# Nanobody substitutions against a bacterial ArsR-family transcriptional regulator

The target was a bacterial transcriptional regulator of the ArsR family.

Target sequence: MAASAQARLTRQSPKAAMVFAALGDPTRLALVVRLSDGSRCSIAQLSDGQPLTRQAISKHLRVLEDAHVVRSERAGRENLYVLDPKPIEDLRGYIELVSRQWDAALSRLKFFVEE

Starting nanobody, numbered sequentially along the chain: EVQLVESGGGLVQPGGSLRLSCTTSTSLSSIHKMGWYRQAPGKQRELVASISRSGRTNYADSMKGRFTISRDNARNTVFLEMNNLTTEDTAVYYCNAEVLDDDGETIDYWGQGTQVTVSS

Predicted complex (target, then binder):
Amino acid sequence: MAASAQARLTRQSPKAAMVFAALGDPTRLALVVRLSDGSRCSIAQLSDGQPLTRQAISKHLRVLEDAHVVRSERAGRENLYVLDPKPIEDLRGYIELVSRQWDAALSRLKFFVEE
Amino acid sequence: EVQLVESGGGLVQPGGSLRLSCTTSTSLSSIHKMGWYRQAPGKQRELVASISRSGRTNYADSMKGRFTISRDNARNTVFLEMNNLTTEDTAVYYCNAEVLDDDGETIDYWGQGTQVTVSS
């Protein structure tokens, strides 16, 4: 059981690391939250009311898009960004698996010190 | 400025196959989306297939299952594999590059086109 779970975690680690890195920024997390309701937003809409330039927002979206966290669709001259929830769902599964491995390890330790 | 050079067009019999290539003057990693379009005589230019910087593909419904778009970042080249061709596929095929400006708006660059003719 533990060896099989560790094998799954090892196999998933490169993609998980890419998604974690993409989400490891307060601005990018804010963009994800903004898009989390299924909204389709242009860079102009995502920049509105923000202290950051459109160029800065575009750079953040490129990082999210490279990690597949968002995707874009063309609308005339603009590009509309939308959240792709699958990488975040996969990341949740990754974290859950790690948590279960730790719980199992604690249970084994508790057995040794308690009776 | 992005320059695009298509190759691989020509004459082919119905049921045949062709592979189109489009080589870019800039790194594919700097281009938001690459695409193949076609224009038959008397018709509007239409999307055939596209591939985003992250590798996401999109195909027009009529090309589904017969055409495959792919990219080779090391060679700055995008390919269109066309199988089971019919006379309805006869057209000039254009390579397109979509590049984003500072405002996130699309600038289109086009190749000169390559003729594909499907004829008995």
């Amino acid at each position: 059981m533990a060896a099989s779970a560790q094998a799954r975690l090892t196999r998933q680690s490169p993609k998980a690391a890419m998604v974690f890195a993409a989400l490891g920024d307060p601005t990018r997390l804010a963009l994800v939250v903004r898009l989390s309701d299924g909204s389709r937003c242009s860079i102009a809409q995502l920049s509105d009311g923000q202290p950051l330039t459109r160029q800065a927002i575009s750079k953040h979206l490129r990082v999210l898009e490279d990690a597949h966290v968002v995707r874009s669709e063309r609308a005339g001259r603009e590009n509309l960004y939308v959240l792709d929830p699958k990488p975040i769902e996969d990341l949740r599964g990754y974290i859950e698996l790690v948590s279960r491995q730790w719980d199992a390890a604690l249970s084994r330790l508790k057995f040794f010190v308690e009776e | 400025e992005v320059q695009l050079v298509e190759s691989g067009g020509g004459l082919v019999q119905p049921g045949g196959s062709l592979r189109l290539s489009c080589t870019t003057s800039t790194s594919l990693s700097s281009i938001h989306k690459m695409g193949w379009y076609r224009q038959a005589p008397g018709k509007q230019r239409e999307l055939v297939a596209s591939i985003s910087r992250s590798g996401r593909t999109n195909y027009a419904d009529s090309m589904k299952g017969r055409f495959t778009i792919s990219r080779d970042n090391a060679r700055n080249t995008v390919f269109l594999e066309m199988n089971n061709l019919t006379t309805e596929d006869t057209a000039v095929y254009y390579c397109n590059a979509e590049v984003l400006d500072d405002d996130g708006e699309t600038i289109d660059y086009w190749g000169q086109g390559t003729q594909v003719t499907v004829s008995s």

All structures were predicted, and each binding outcome was computed from them rather than measured.

## 1. D108F

The CDR3 substitution D108F was predicted to be very harmful relative to the starting nanobody, which remained the reference. D108 had formed a salt bridge with target R74, whereas the mutant could not be placed reliably on the target. Phenylalanine is both uncharged and bulkier, so it probably removed an attraction to the arginine and may also have fitted poorly.

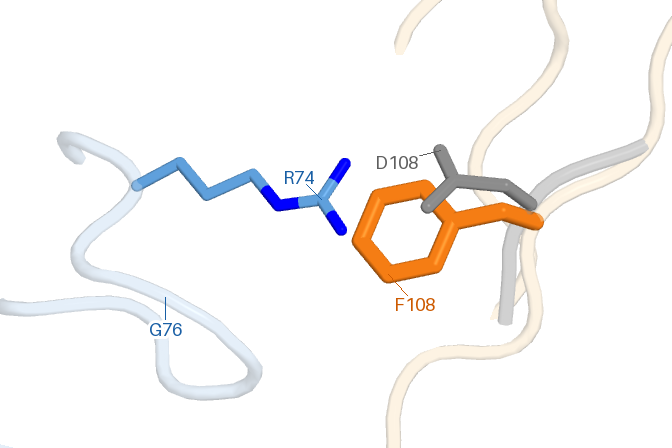
D108F overlaid on the reference pose near target R74 and G76, with the old side chain gray, the new one orange and target residues blue. Dashes in these pictures mark polar contacts in a single prediction; a bond that most other predictions lack is treated as absent in the text.

## 2. K33R

K33R, in CDR1, gave a better predicted binder and became the reference. The lysine had only grazed target R74, but the arginine hydrogen-bonded to both the backbone and side chain of target S72. Its guanidinium group keeps the positive charge while offering more hydrogen-bond donors, a likely source of the gain. Elsewhere, binder R56 gained a hydrogen bond to the target H68 backbone, and binder G104 lost its backbone bond to target N79.

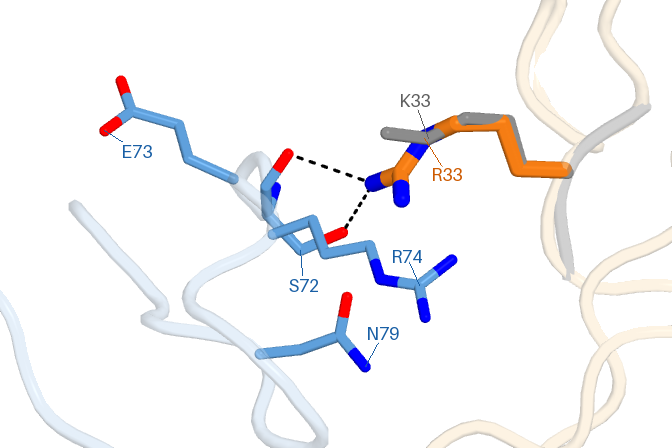
K33R with target S72, E73, R74 and N79.

## 3. D108Q

The D108Q mutant was a much poorer predicted binder than the K33R reference and was dropped. The salt bridge from CDR3 to target R74 gave way to marginal contact, suggesting that a neutral amide could not stand in for the carboxylate. Binder Y37 picked up a hydrogen bond to that arginine, but binder D103 stopped packing against target R54, and binder T106 lost its hydrogen bond to target N79.

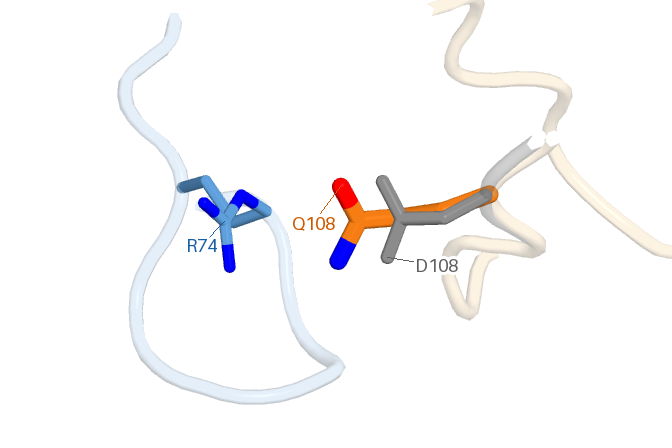
D108Q beside target R74.

## 4. G104V

In CDR3, G104V was predicted to be strongly harmful and was not kept. Glycine had lightly brushed target I43, R77 and N79, while valine made a main-chain hydrogen bond with N79. Neighboring contacts also changed: binder L100 gained packing against target N79, binder T106 lost its bond to that residue, and binder D103 left target R54 for I43 and S58. A branched residue in place of flexible glycine may have forced a less favorable loop shape despite the new contacts.

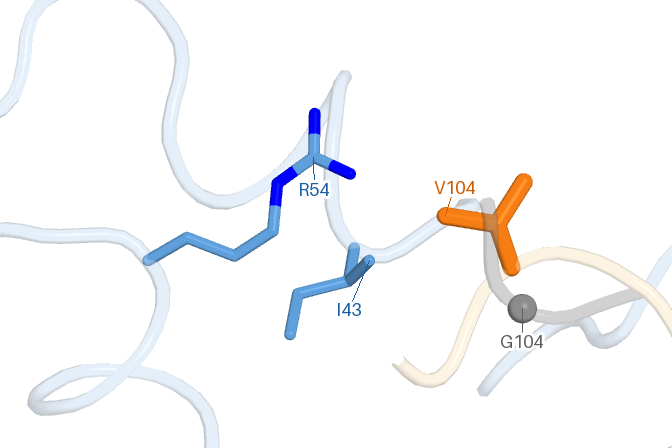
G104V with target I43 and R54, the reference binder overlaid on the mutant pose.

## 5. T106D

T106D made the nanobody a far poorer predicted binder, leaving the reference unchanged. This CDR3 position retained its main-chain bond with target R77 and its hydrogen bond to target N79, while packing against target R74 became a salt bridge. The contacts alone did not explain the decline. Possibly another carboxylate was unfavorable beside an arginine already paired with binder E98 and D108.

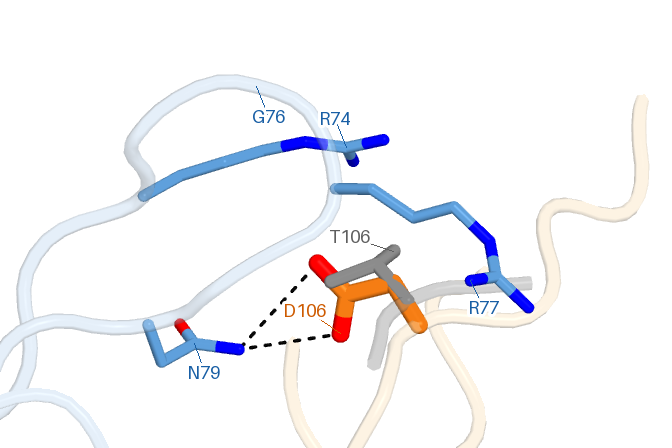
T106D among target R74, G76, R77 and N79.

## 6. T106I

At the same position, T106I was predicted to be helpful, and it joined K33R in the reference. Isoleucine gave up the hydrogen bond to target N79 but kept the main-chain bond with target R77, and its packing extended from target R74 to R77, E78 and N79. The larger nonpolar side chain probably suited the carbon-rich parts of these polar residues. Binder H32 and L100 also came to rest against target N79, and binder D103 exchanged packing for a salt bridge with target R54.

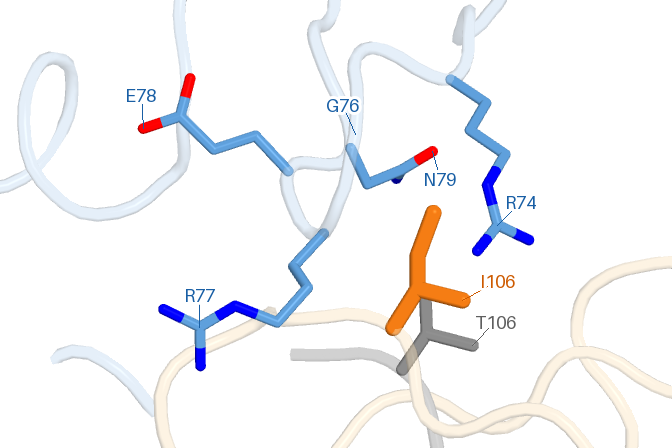
T106I among target R74, G76, R77, E78 and N79.

## 7. R56Y

The CDR2 substitution R56Y was predicted to be harmless but offered no advantage, so K33R+T106I remained the reference. Tyrosine preserved packing against target R71 while losing the hydrogen bond to the target H68 backbone and the salt bridge with target D84. Binder R33 gained a hydrogen bond to target N79. Those two polar contacts thus seemed dispensable, at least when a broad, flat side chain maintained the packing.

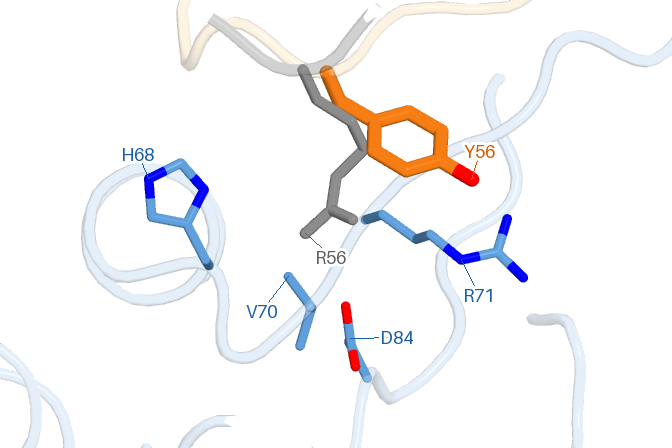
R56Y with target H68, V70, R71 and D84.

## 8. N58D

N58D left predicted binding essentially unchanged and was not carried forward. Neither asparagine nor aspartate at this CDR2 position made persistent contact with the target, which probably explains why the added charge mattered little.

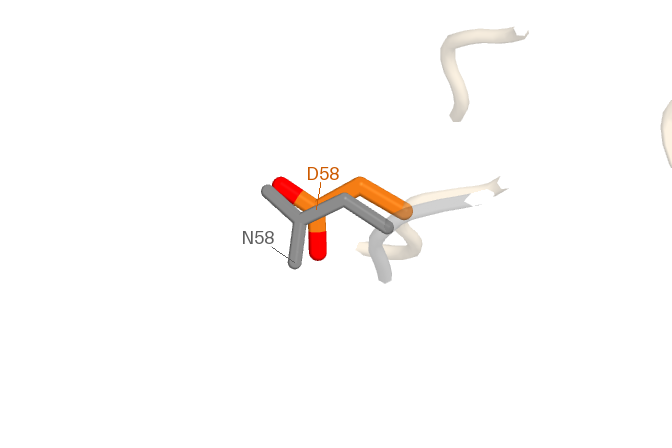
N58D, with no target residue near enough to be drawn.

## 9. L100M

With L100M in CDR3, the nanobody was a poorer predicted binder, and leucine was retained. Methionine lay against target N79, as leucine had, and also reached target I43. Binder R33 gained a hydrogen bond to target N79, but the salt bridge between binder D103 and target R54 disappeared. That loss may have outweighed the additional packing.

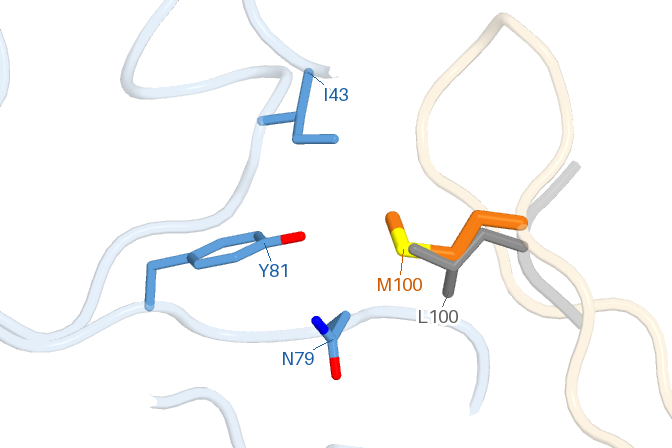
L100M near target I43, N79 and Y81.

## 10. R56K

R56K was predicted to be severely harmful and was set aside. The CDR2 arginine had engaged target H68, R71 and D84, but the lysine mutant yielded no dependable binding arrangement. Positive charge was evidently insufficient here. Since tyrosine had been tolerated, a planar group lying against target R71 may have been the important feature, one that lysine lacks.

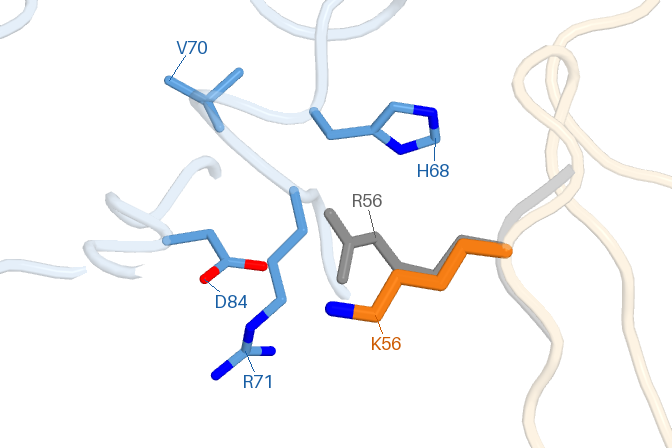
R56K overlaid on the reference pose with target H68, V70, R71 and D84.

## 11. D103Y

The CDR3 mutant D103Y was a much poorer predicted binder, and the reference stood. Aspartate had formed a salt bridge with target R54, whereas tyrosine found no lasting partner. The nanobody shifted on the target, and binder E105 lost its salt bridge with target R77. The small acidic residue may therefore have helped hold the whole loop in position.

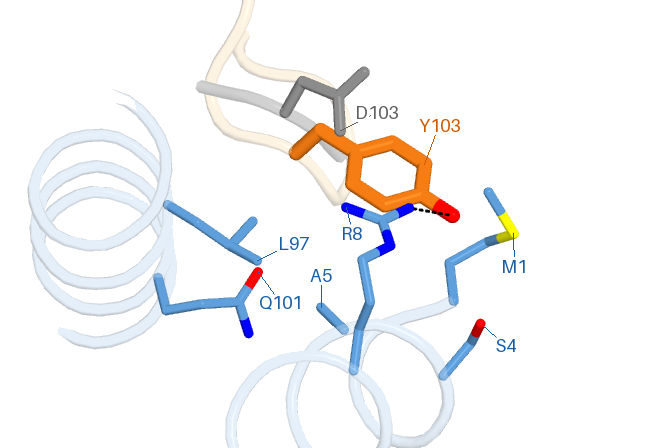
D103Y with target M1, S4, A5, R8, L97 and Q101, the reference binder overlaid on the mutant pose.

## 12. L100I

L100I was predicted to be harmful and was not adopted. Both isomers packed against target N79, but the mutant lacked the salt bridge from binder D103 to target R54. Methionine had caused the same loss, suggesting that the particular shape of leucine supported the CDR3 conformation needed for that pairing.

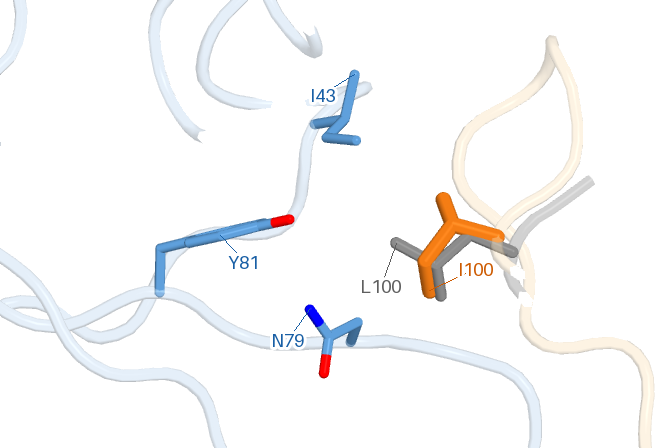
L100I near target I43, N79 and Y81.

## 13. H32L

In CDR1, H32L produced a far poorer predicted binder, so histidine stayed. It had hydrogen-bonded to target S72 and N79 and packed against the latter, while the mutant complex could not be modelled with confidence. Leucine can pack, but its side chain cannot form hydrogen bonds, which plausibly made it unsuitable for this polar patch.

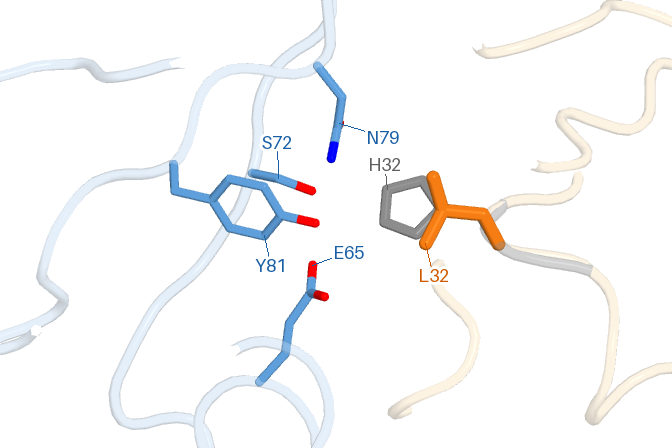
H32L overlaid on the reference pose with target E65, S72, N79 and Y81.

## 14. E98K

The CDR3 substitution E98K was predicted to be highly harmful and was discarded. Glutamate had lain against target R74 and formed a salt bridge with it, and no reliable placement emerged for the mutant. Reversing the charge probably turned attraction into repulsion at an arginine also contacted by binder I106 and D108.

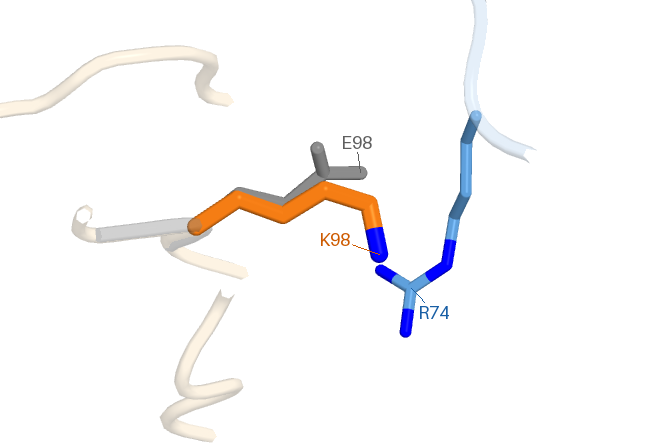
E98K overlaid on the reference pose beside target R74.

## 15. D102P

D102P gave a much poorer predicted binder and did not replace the reference. The aspartate had made only glancing contact with target R54, and proline had no consistent target contact. However, the nanobody moved, and neighboring binder D103 lost its salt bridge with that arginine. Proline restricts the backbone and lacks an amide hydrogen, so it may have distorted CDR3.

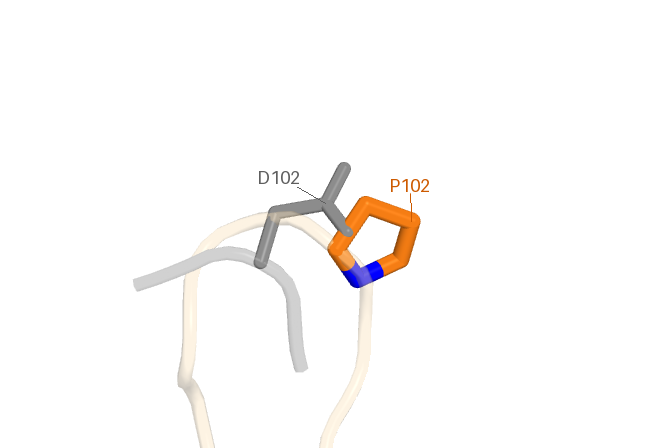
D102P with the reference binder overlaid on the mutant pose and no target residue near enough to be drawn.

## 16. D108E

D108E was predicted to be very harmful, and aspartate was kept. Glutamate preserved the salt bridge with target R74 and added packing against it, yet binder H32 and R33 lost their hydrogen bonds to target S72. The extra methylene in CDR3 may have pushed CDR1 out of alignment. Together with D108F and D108Q, this suggested that both charge and length mattered here.

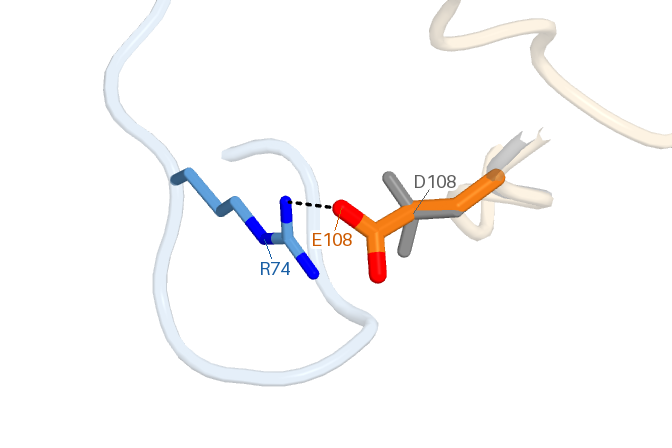
D108E beside target R74.

## Final design and interface preferences

The best design was K33R+T106I. It was a far better predicted binder than the starting nanobody, although confidence in its modelled interface was only moderate.

Final sequence: EVQLVESGGGLVQPGGSLRLSCTTSTSLSSIHRMGWYRQAPGKQRELVASISRSGRTNYADSMKGRFTISRDNARNTVFLEMNNLTTEDTAVYYCNAEVLDDDGEIIDYWGQGTQVTVSS

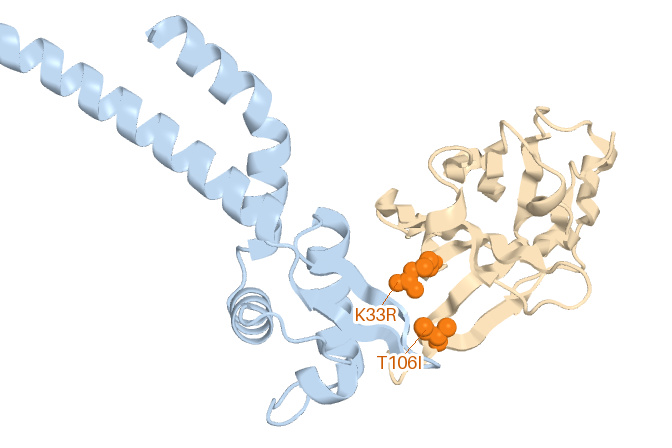
The whole final complex, with the target pale blue, the binder pale orange and the K33R and T106I side chains as orange spheres.

The predictions favored an acidic CDR3 matched to the target's arginines: binder E98 and a short aspartate at 108 for target R74, and binder D103 for target R54. Binder position 106 did best with nonpolar isoleucine lying along target R74 and R77 to N79. In CDR1, the preference was for hydrogen-bonding side chains, with H32 and R33 meeting target S72, while CDR2 position 56 accepted a large planar group, arginine or tyrosine, against target R71. Salt bridges from binder E105 to target R77 and binder R53 to target D66 completed the interface, although neither position was varied.

The predictions argued against removing or reversing the charges at binder positions 98, 103 and 108, adding an acid at 106, or placing leucine at 32. They also favored keeping binder L100, D102 and G104, probably for the shape of CDR3. Even conservative substitutions such as R56K and D108E were predicted to be very harmful, and a new local contact was often no benefit when contacts elsewhere were disturbed.